Mutating a minibinder against PilH

The target is the twitching motility protein PilH, from Pseudomonadota.

Target sequence: MKRFFRKPNQPAQDASSDSAADSATVLVVDDSPTETRILTHTLTKAGYRVETATNGEEAIEAVRQSRPDLILMDVIMPVLNGYQATRQLRRDPQTADIPIIMVTTKDMQTDRAWGMRQGANDYLVKPVDRQLLLERIRDLLGD

Starting binder sequence: DEELEFAEDKFDFLFEFYVEEYRGIKNLRELAEIIANRMYEQFKEINFDASEELKEELFERALERLRRRR

Computed backbone of the complex, before any changes:
Amino acid sequence: MKRFFRKPNQPAQDASSDSAADSATVLVVDDSPTETRILTHTLTKAGYRVETATNGEEAIEAVRQSRPDLILMDVIMPVLNGYQATRQLRRDPQTADIPIIMVTTKDMQTDRAWGMRQGANDYLVKPVDRQLLLERIRDLLGD
Amino acid sequence: DEELEFAEDKFDFLFEFYVEEYRGIKNLRELAEIIANRMYEQFKEINFDASEELKEELFERALERLRRRR
């Protein structure tokens, strides 16, 4: 009867040990199965729960049904691109505050500036270093 | 209309960028054509609907905007 003893509702003591923050949910939005698998593996190994979407419309629907703690958003996708999806999420007060990192092959200065103008919190060019990605996620989640 | 607002905002963003990039071109119709072609390729790259009607509209908008600046 003494295993897994912890005090309920005591996040201020050892907040990192068994809190809901250790299992934050990241939504990966990418139409490439290969990229989705790579990102999912990286995030799962780091302790995140991962949900996926394959285009901007699916992403918006997923966000509205189960608010992720952070979104990794590709730009070039069918149906609704990542710029449009980001813009729409920022216009909905219920989703406007969710951190969005664009992760994309678009590497021009204008591509980055346009992404930030749509409301992205950060913009990373593929291929993304795993340590850098995890560092940027932790920064936005306030770890 | 979300799609229209997106396109108009992107036009405004790109127009200022390309006007500066091609400031050496004096003929306004030639400059408008260059700007419109560059914008058209940007819309295509992000899978935004890119028709010949869009390309023609981008040209007319660019030319009108350039004439106001003079």

All structures here are computer models, and every effect on binding is predicted from them rather than measured.

The first mutation is E3L, in the binder's first helix, where Glu3 only grazes the target's Gln84. In the E3L mutant, predicted recognition of the target is essentially intact. Leucine makes the same glancing contact, so its hydrophobic side chain probably finds little to bury. A backbone hydrogen bond from binder Ile46 to target Asn81 disappears at no evident cost. The template, meaning the best design so far, remains the starting sequence.

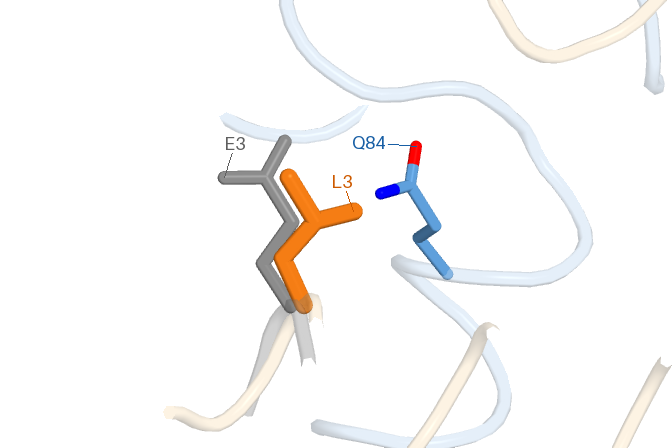
E3L beside target Gln84, with the old side chain in gray, the new one in orange and target residues in blue. Dashes in these pictures mark polar contacts in a single prediction; the text goes by what most predictions agree on, which may be fewer bonds.

N47D changes a binder loop residue, Asn47, that lightly touches Ile76, Met77 and Pro78 in a target loop. As a variant of the template, N47D is predicted to be about as effective a binder. The aspartate brushes target Asn81 instead. One faint contact seems to have been traded for another, with no partner for the added charge, and Asn47 stays.

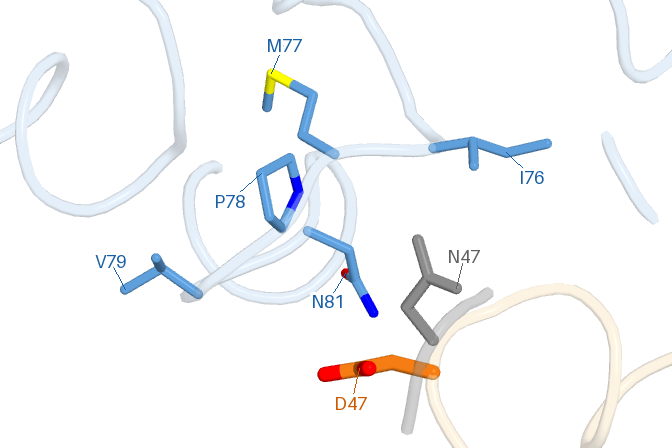
N47D with target Ile76, Met77, Pro78, Val79 and Asn81.

E2K reverses the charge of binder Glu2, which forms a salt bridge with target Arg91 from the start of the first helix. The mutant is expected to bind about as well as the template. Lys2 loses the bridge and just reaches target Gln88. A salt bridge at a helix end, where side chains tend to be mobile and well hydrated, may be worth little. The template is unchanged.

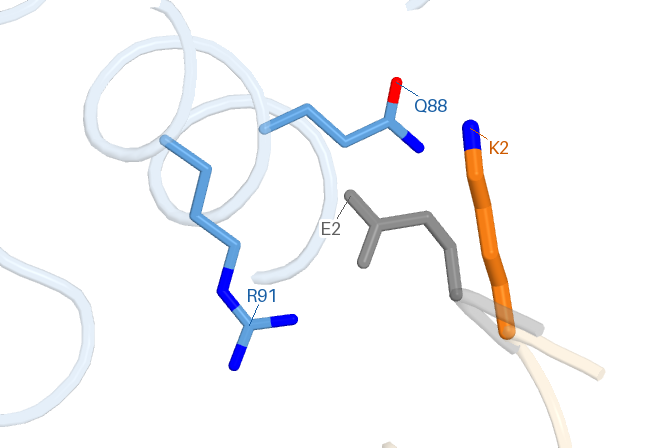
E2K with target Gln88 and Arg91.

D9S falls further along the first helix, where binder Asp9 forms salt bridges with target Arg87 and Arg117 and rests against Trp114. The mutant's predicted affinity is lower than the template's. The model cannot place this binder on the target with confidence, so the new contacts are unknown. Serine is small and polar but uncharged, which suggests that the arginines need a negative partner. The mutation is dropped.

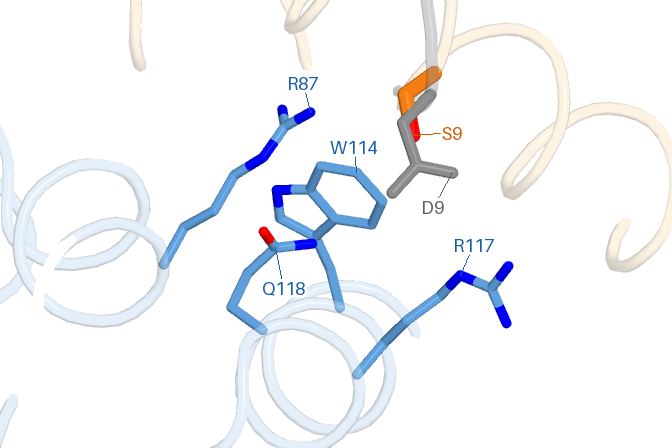
D9S with target Arg87, Trp114, Arg117 and Gln118.

D9I puts a hydrophobic residue in place of the same aspartate, with its links to the target's arginines and Trp114. Carrying D9I, the binder is severely impaired in predicted binding, and no reliable bound arrangement emerges. Isoleucine probably both removes the charge pairing and crowds charged groups that would otherwise be hydrated. Asp9 is retained.

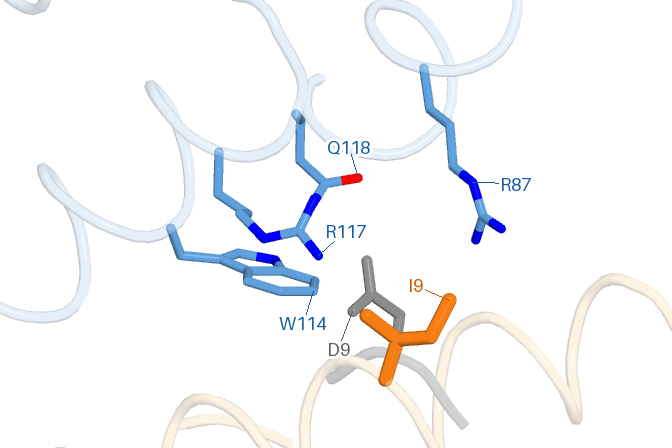
D9I with target Arg87, Trp114, Arg117 and Gln118.

F17S replaces binder Phe17, a first-helix residue that lies against target Thr110. In this mutant, modelled recognition of the target is poorer, and the binder's position becomes uncertain. Serine is presumably too small to cover the threonine's methyl group as the ring does, although the phenylalanine could also be supporting the binder's own fold. The template keeps Phe17.

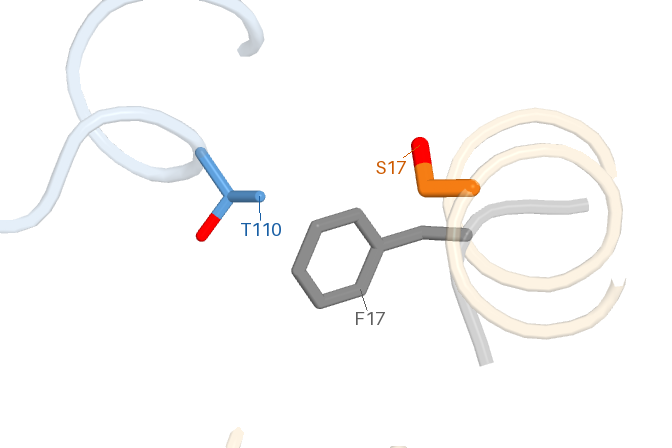
F17S beside target Thr110.

F6E alters binder Phe6, whose ring sits among target Tyr83, Gln84, Arg87 and Trp114. F6E is predicted to be a weaker binder than the template and is set aside. Its docking is too uncertain to read contacts from. Glutamate might in principle pair with Arg87, but a site lined by aromatic rings is likely to reward a nonpolar surface and penalize a partly buried charge.

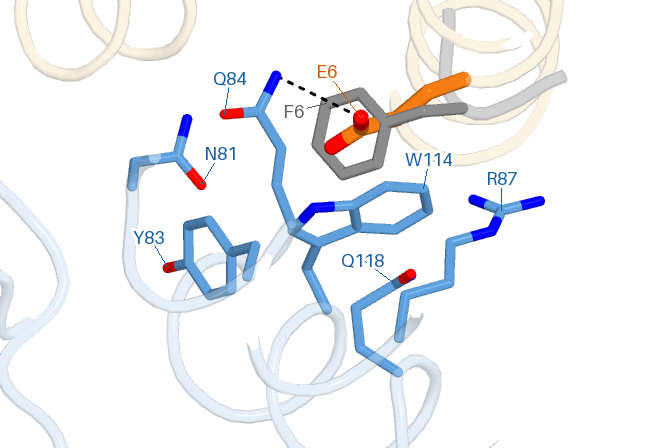
F6E with target Tyr83, Gln84, Arg87 and Trp114.

F6T exchanges that same ring, nestled by the target's Tyr83 and Trp114, for a small neutral side chain. The mutant is expected to bind less avidly than the template, and again the model settles on no dependable placement. Charge therefore seems not to be the only problem at this position. Threonine probably leaves much of the site empty, and it is also less suited to a helix. Phe6 stays.

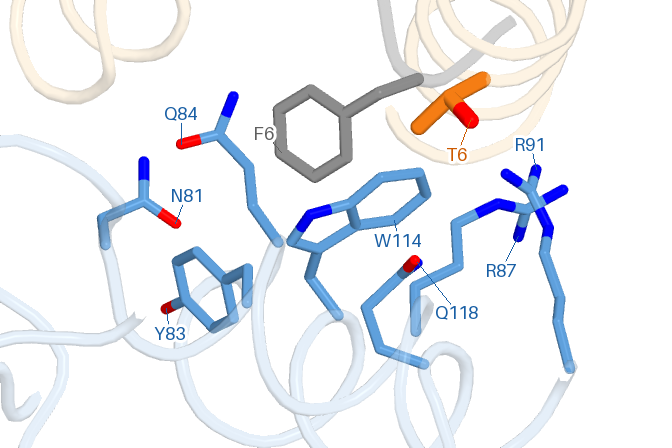
F6T with target Tyr83, Gln84, Arg87 and Trp114.

D9V returns to binder Asp9, the partner of target Arg87 and Arg117. Compared with the template, this mutant has a lower computed affinity, and its bound position is unresolved. The penalty is milder than with the larger isoleucine. Serine, isoleucine and valine all lack the negative charge, which is the simplest explanation for their shared direction. The mutation is not adopted.

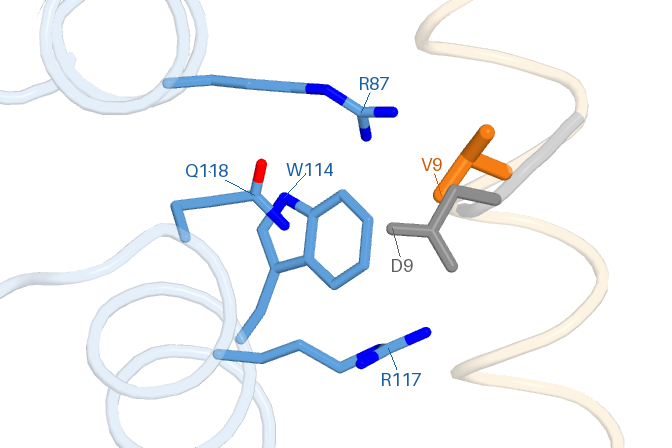
D9V with target Arg87, Trp114, Arg117 and Gln118.

F6W enlarges the aromatic side chain that the binder presents to target Tyr83, Gln84, Arg87 and Trp114. Carrying F6W, the binder is impaired in predicted binding relative to the template. There is no trustworthy model of the complex, but the bulkier indole may simply not fit. Being aromatic is apparently not enough here, and the template is still the starting sequence.

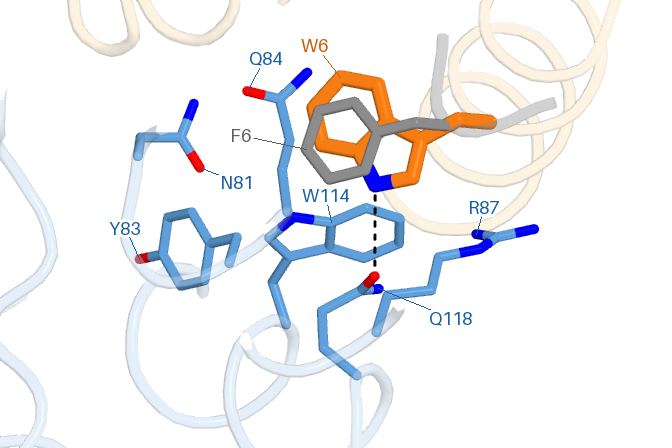
F6W with target Tyr83, Gln84, Arg87 and Trp114.

E3R gives a positive charge to binder position 3, where the glutamate has only its marginal contact with target Gln84. In the E3R mutant, predicted recognition of the target is better. Arg3 makes no persistent contact with PilH, although neighbouring binder Glu2 now lies against target Gln88. The contacts do not really explain the gain. Since leucine also removed the negative charge without helping, arginine may act indirectly, perhaps by steadying this acidic stretch of helix. E3R enters the template.

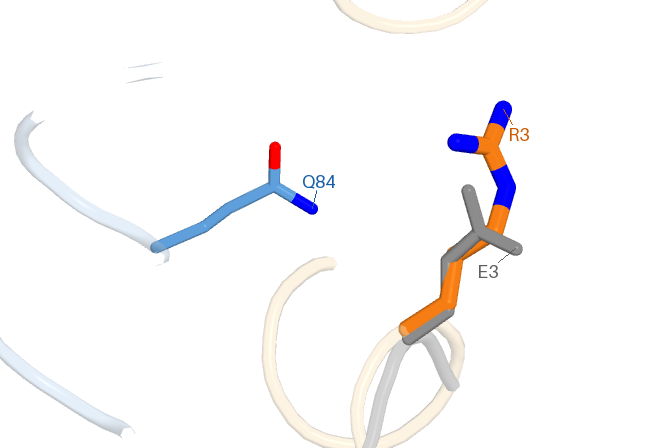
E3R beside target Gln84.

E5D shortens binder Glu5, a first-helix residue salt-bridged to target Arg91, by one methylene group. As a variant of the new template, E5D is predicted to be a stronger binder. Asp5 keeps the same salt bridge, so no new contact accounts for the improvement. A shorter side chain may have less freedom to lose on pairing with the arginine. The template now carries E3R and E5D.

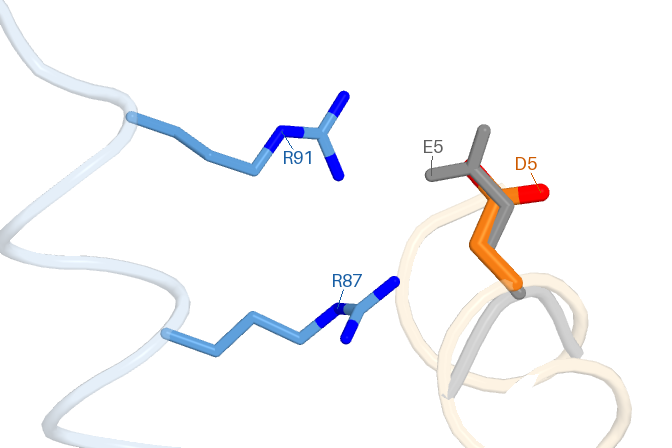
E5D with target Arg87 and Arg91.

F13I changes binder Phe13, which reaches from the first helix to cover Ala113, Trp114 and Arg117 on a target helix. The mutant is expected to bind far less avidly than the template, and the model no longer docks it convincingly. Isoleucine is hydrophobic too, so the loss points to shape: a flat ring can lie along tryptophan and arginine side chains in a way that a shorter, branched residue probably cannot. Phe13 is kept.

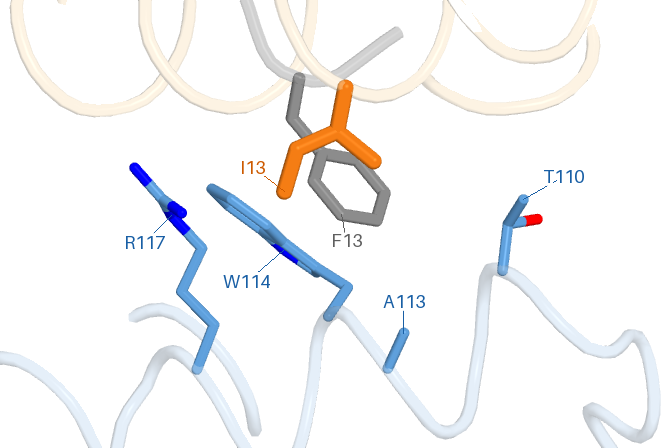
F13I with target Thr110, Ala113, Trp114 and Arg117.

K10Y replaces binder Lys10, whose side chain leans on target Trp114 from the first helix. The mutant's predicted affinity is much higher than the template's. Tyr10 also lies against Trp114, probably offering a broader, more rigid surface while removing a positive charge near an arginine-rich face. Elsewhere, binder Asp5 gains a salt bridge to target Arg87, and binder Gln42 a hydrogen bond to target Lys106. Binder Asp9 lets go of Trp114 and Arg117, so the interface seems to resettle, and the gain may not be purely local. K10Y joins E3R and E5D in the template.

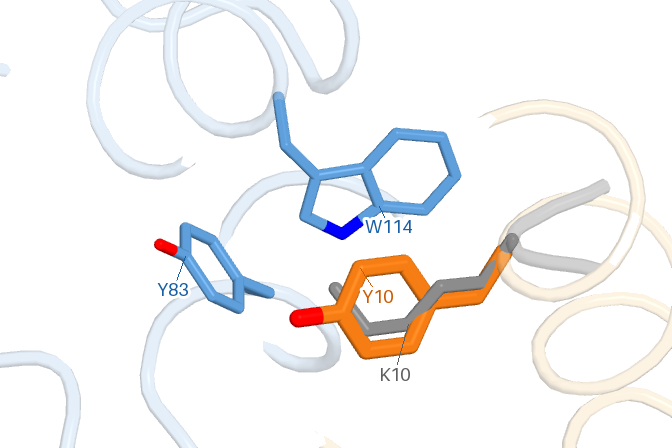
K10Y with target Tyr83 and Trp114.

Y10R swaps the binder's newly added tyrosine, resting on target Trp114, for arginine. Carrying Y10R, the binder is impaired in predicted binding compared with the template. Arg10 still lies on Trp114, and binder Asp9 recovers its contacts with Trp114 and Arg117, but the hydrogen bond from binder Gln42 to target Lys106 is lost. This resembles the arrangement with lysine and suggests that a neutral ring suits the position better than a long, positively charged chain. Tyr10 remains.

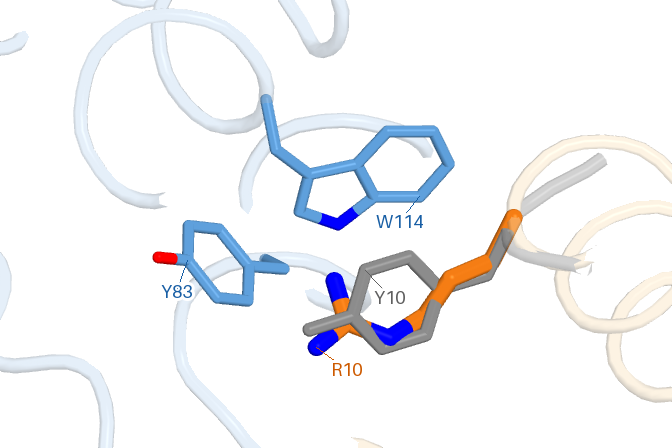
Y10R with target Tyr83 and Trp114.

F6Y adds a hydroxyl group to binder Phe6, in its site among target Tyr83, Gln84, Arg87 and Trp114. In this mutant, modelled recognition of the target is much poorer. Tyr6 keeps those neighbours and even forms a hydrogen bond with Trp114. Binder Asp9 again picks up Trp114 and Arg117, while binder Gln42 loses Lys106. The contacts alone do not account for so large a drop, but the hydroxyl may be costly to bury or may nudge the helix out of its preferred seat. An extra hydrogen bond need not be a net gain, and the mutation is discarded.

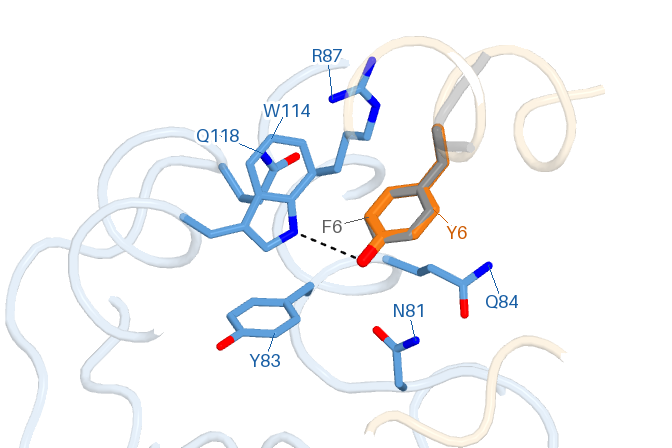
F6Y with target Tyr83, Gln84, Arg87 and Trp114.

E2D shortens binder Glu2, which in the current template lies against target Gln88 and pairs with Arg91. E2D is predicted to bind about as effectively as the template. Asp2 only skims those residues, and the bridge from binder Asp5 to target Arg87 is also lost. As with E2K, giving up this position's salt bridge seems to matter little. With no clear gain, Glu2 stays.

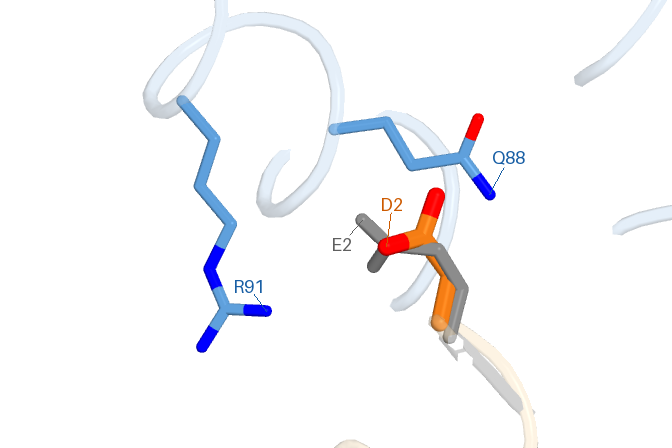
E2D with target Gln88 and Arg91.

E45R reverses a charge in the binder's second helix, where Glu45 lies against target Lys106 and forms a salt bridge with it. The mutant is expected to bind far less avidly than the template. Arg45 finds a salt bridge with target Asp111, but it also brings a positive charge close to Lys106. Binder Gln42 loses its hydrogen bond to that lysine, and binder Ile46 no longer rests against it or target Asn81. Repulsion probably loosens this whole patch by more than the new bridge repays, and Glu45 is retained.

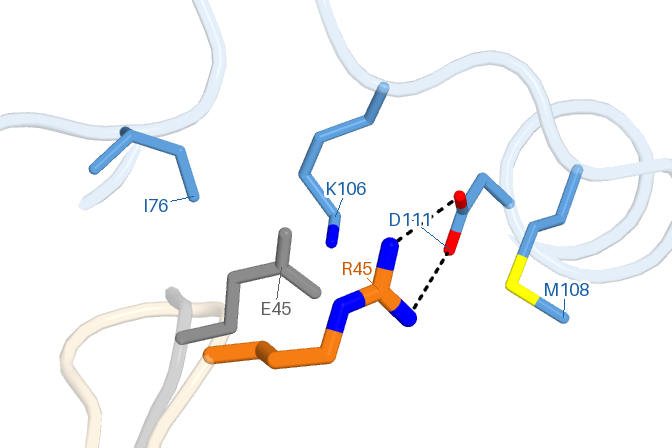
E45R with target Ile76, Lys106, Met108 and Asp111.

The best design overall carries E3R, E5D and K10Y. It is predicted to bind far better than the starting design, and its interface is modelled with confidence.

Final binder sequence: DERLDFAEDYFDFLFEFYVEEYRGIKNLRELAEIIANRMYEQFKEINFDASEELKEELFERALERLRRRR

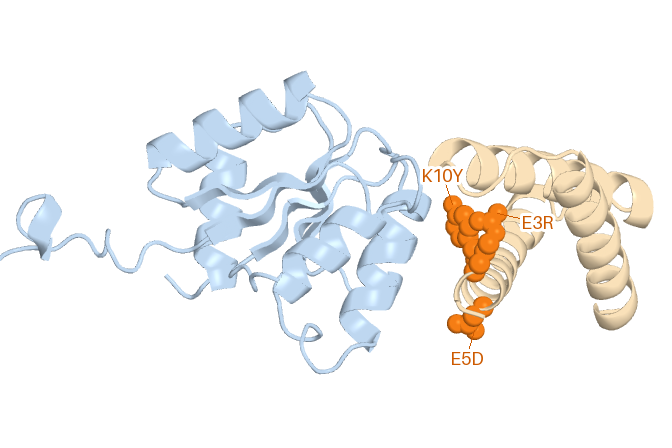
The final complex, with the target in pale blue, the binder in pale orange and the side chains that differ from the start as orange spheres.

Against PilH, the predictions favor a binder helix that gathers aromatic rings around target Trp114. Binder position 6 prefers phenylalanine, which also meets target Tyr83, Gln84 and Arg87; the smaller, charged, larger and hydroxylated replacements tried all fare worse. Position 13 favors phenylalanine over isoleucine for covering target Thr110, Ala113, Trp114 and Arg117. Position 10 favors tyrosine over lysine or arginine, and position 17 favors phenylalanine over serine against Thr110.

Around these rings, the predictions favor acidic side chains facing the target's basic ones: binder Asp9 at Arg87, Asp5 at Arg87 and Arg91, and Glu45 at Lys106. Binder Gln42, Ile46 and Phe48 add contacts with target Lys106, Asn81, Tyr83 and Gln84, though their own preferences are untested. Binder positions 2 and 47 tolerate the changes tried, and arginine at position 3 appears to help indirectly. The changes the predictions advise against are removing the charge at position 9, placing a positive residue beside target Lys106, and reshaping the phenylalanines, even when the replacement brings a new hydrogen bond or salt bridge.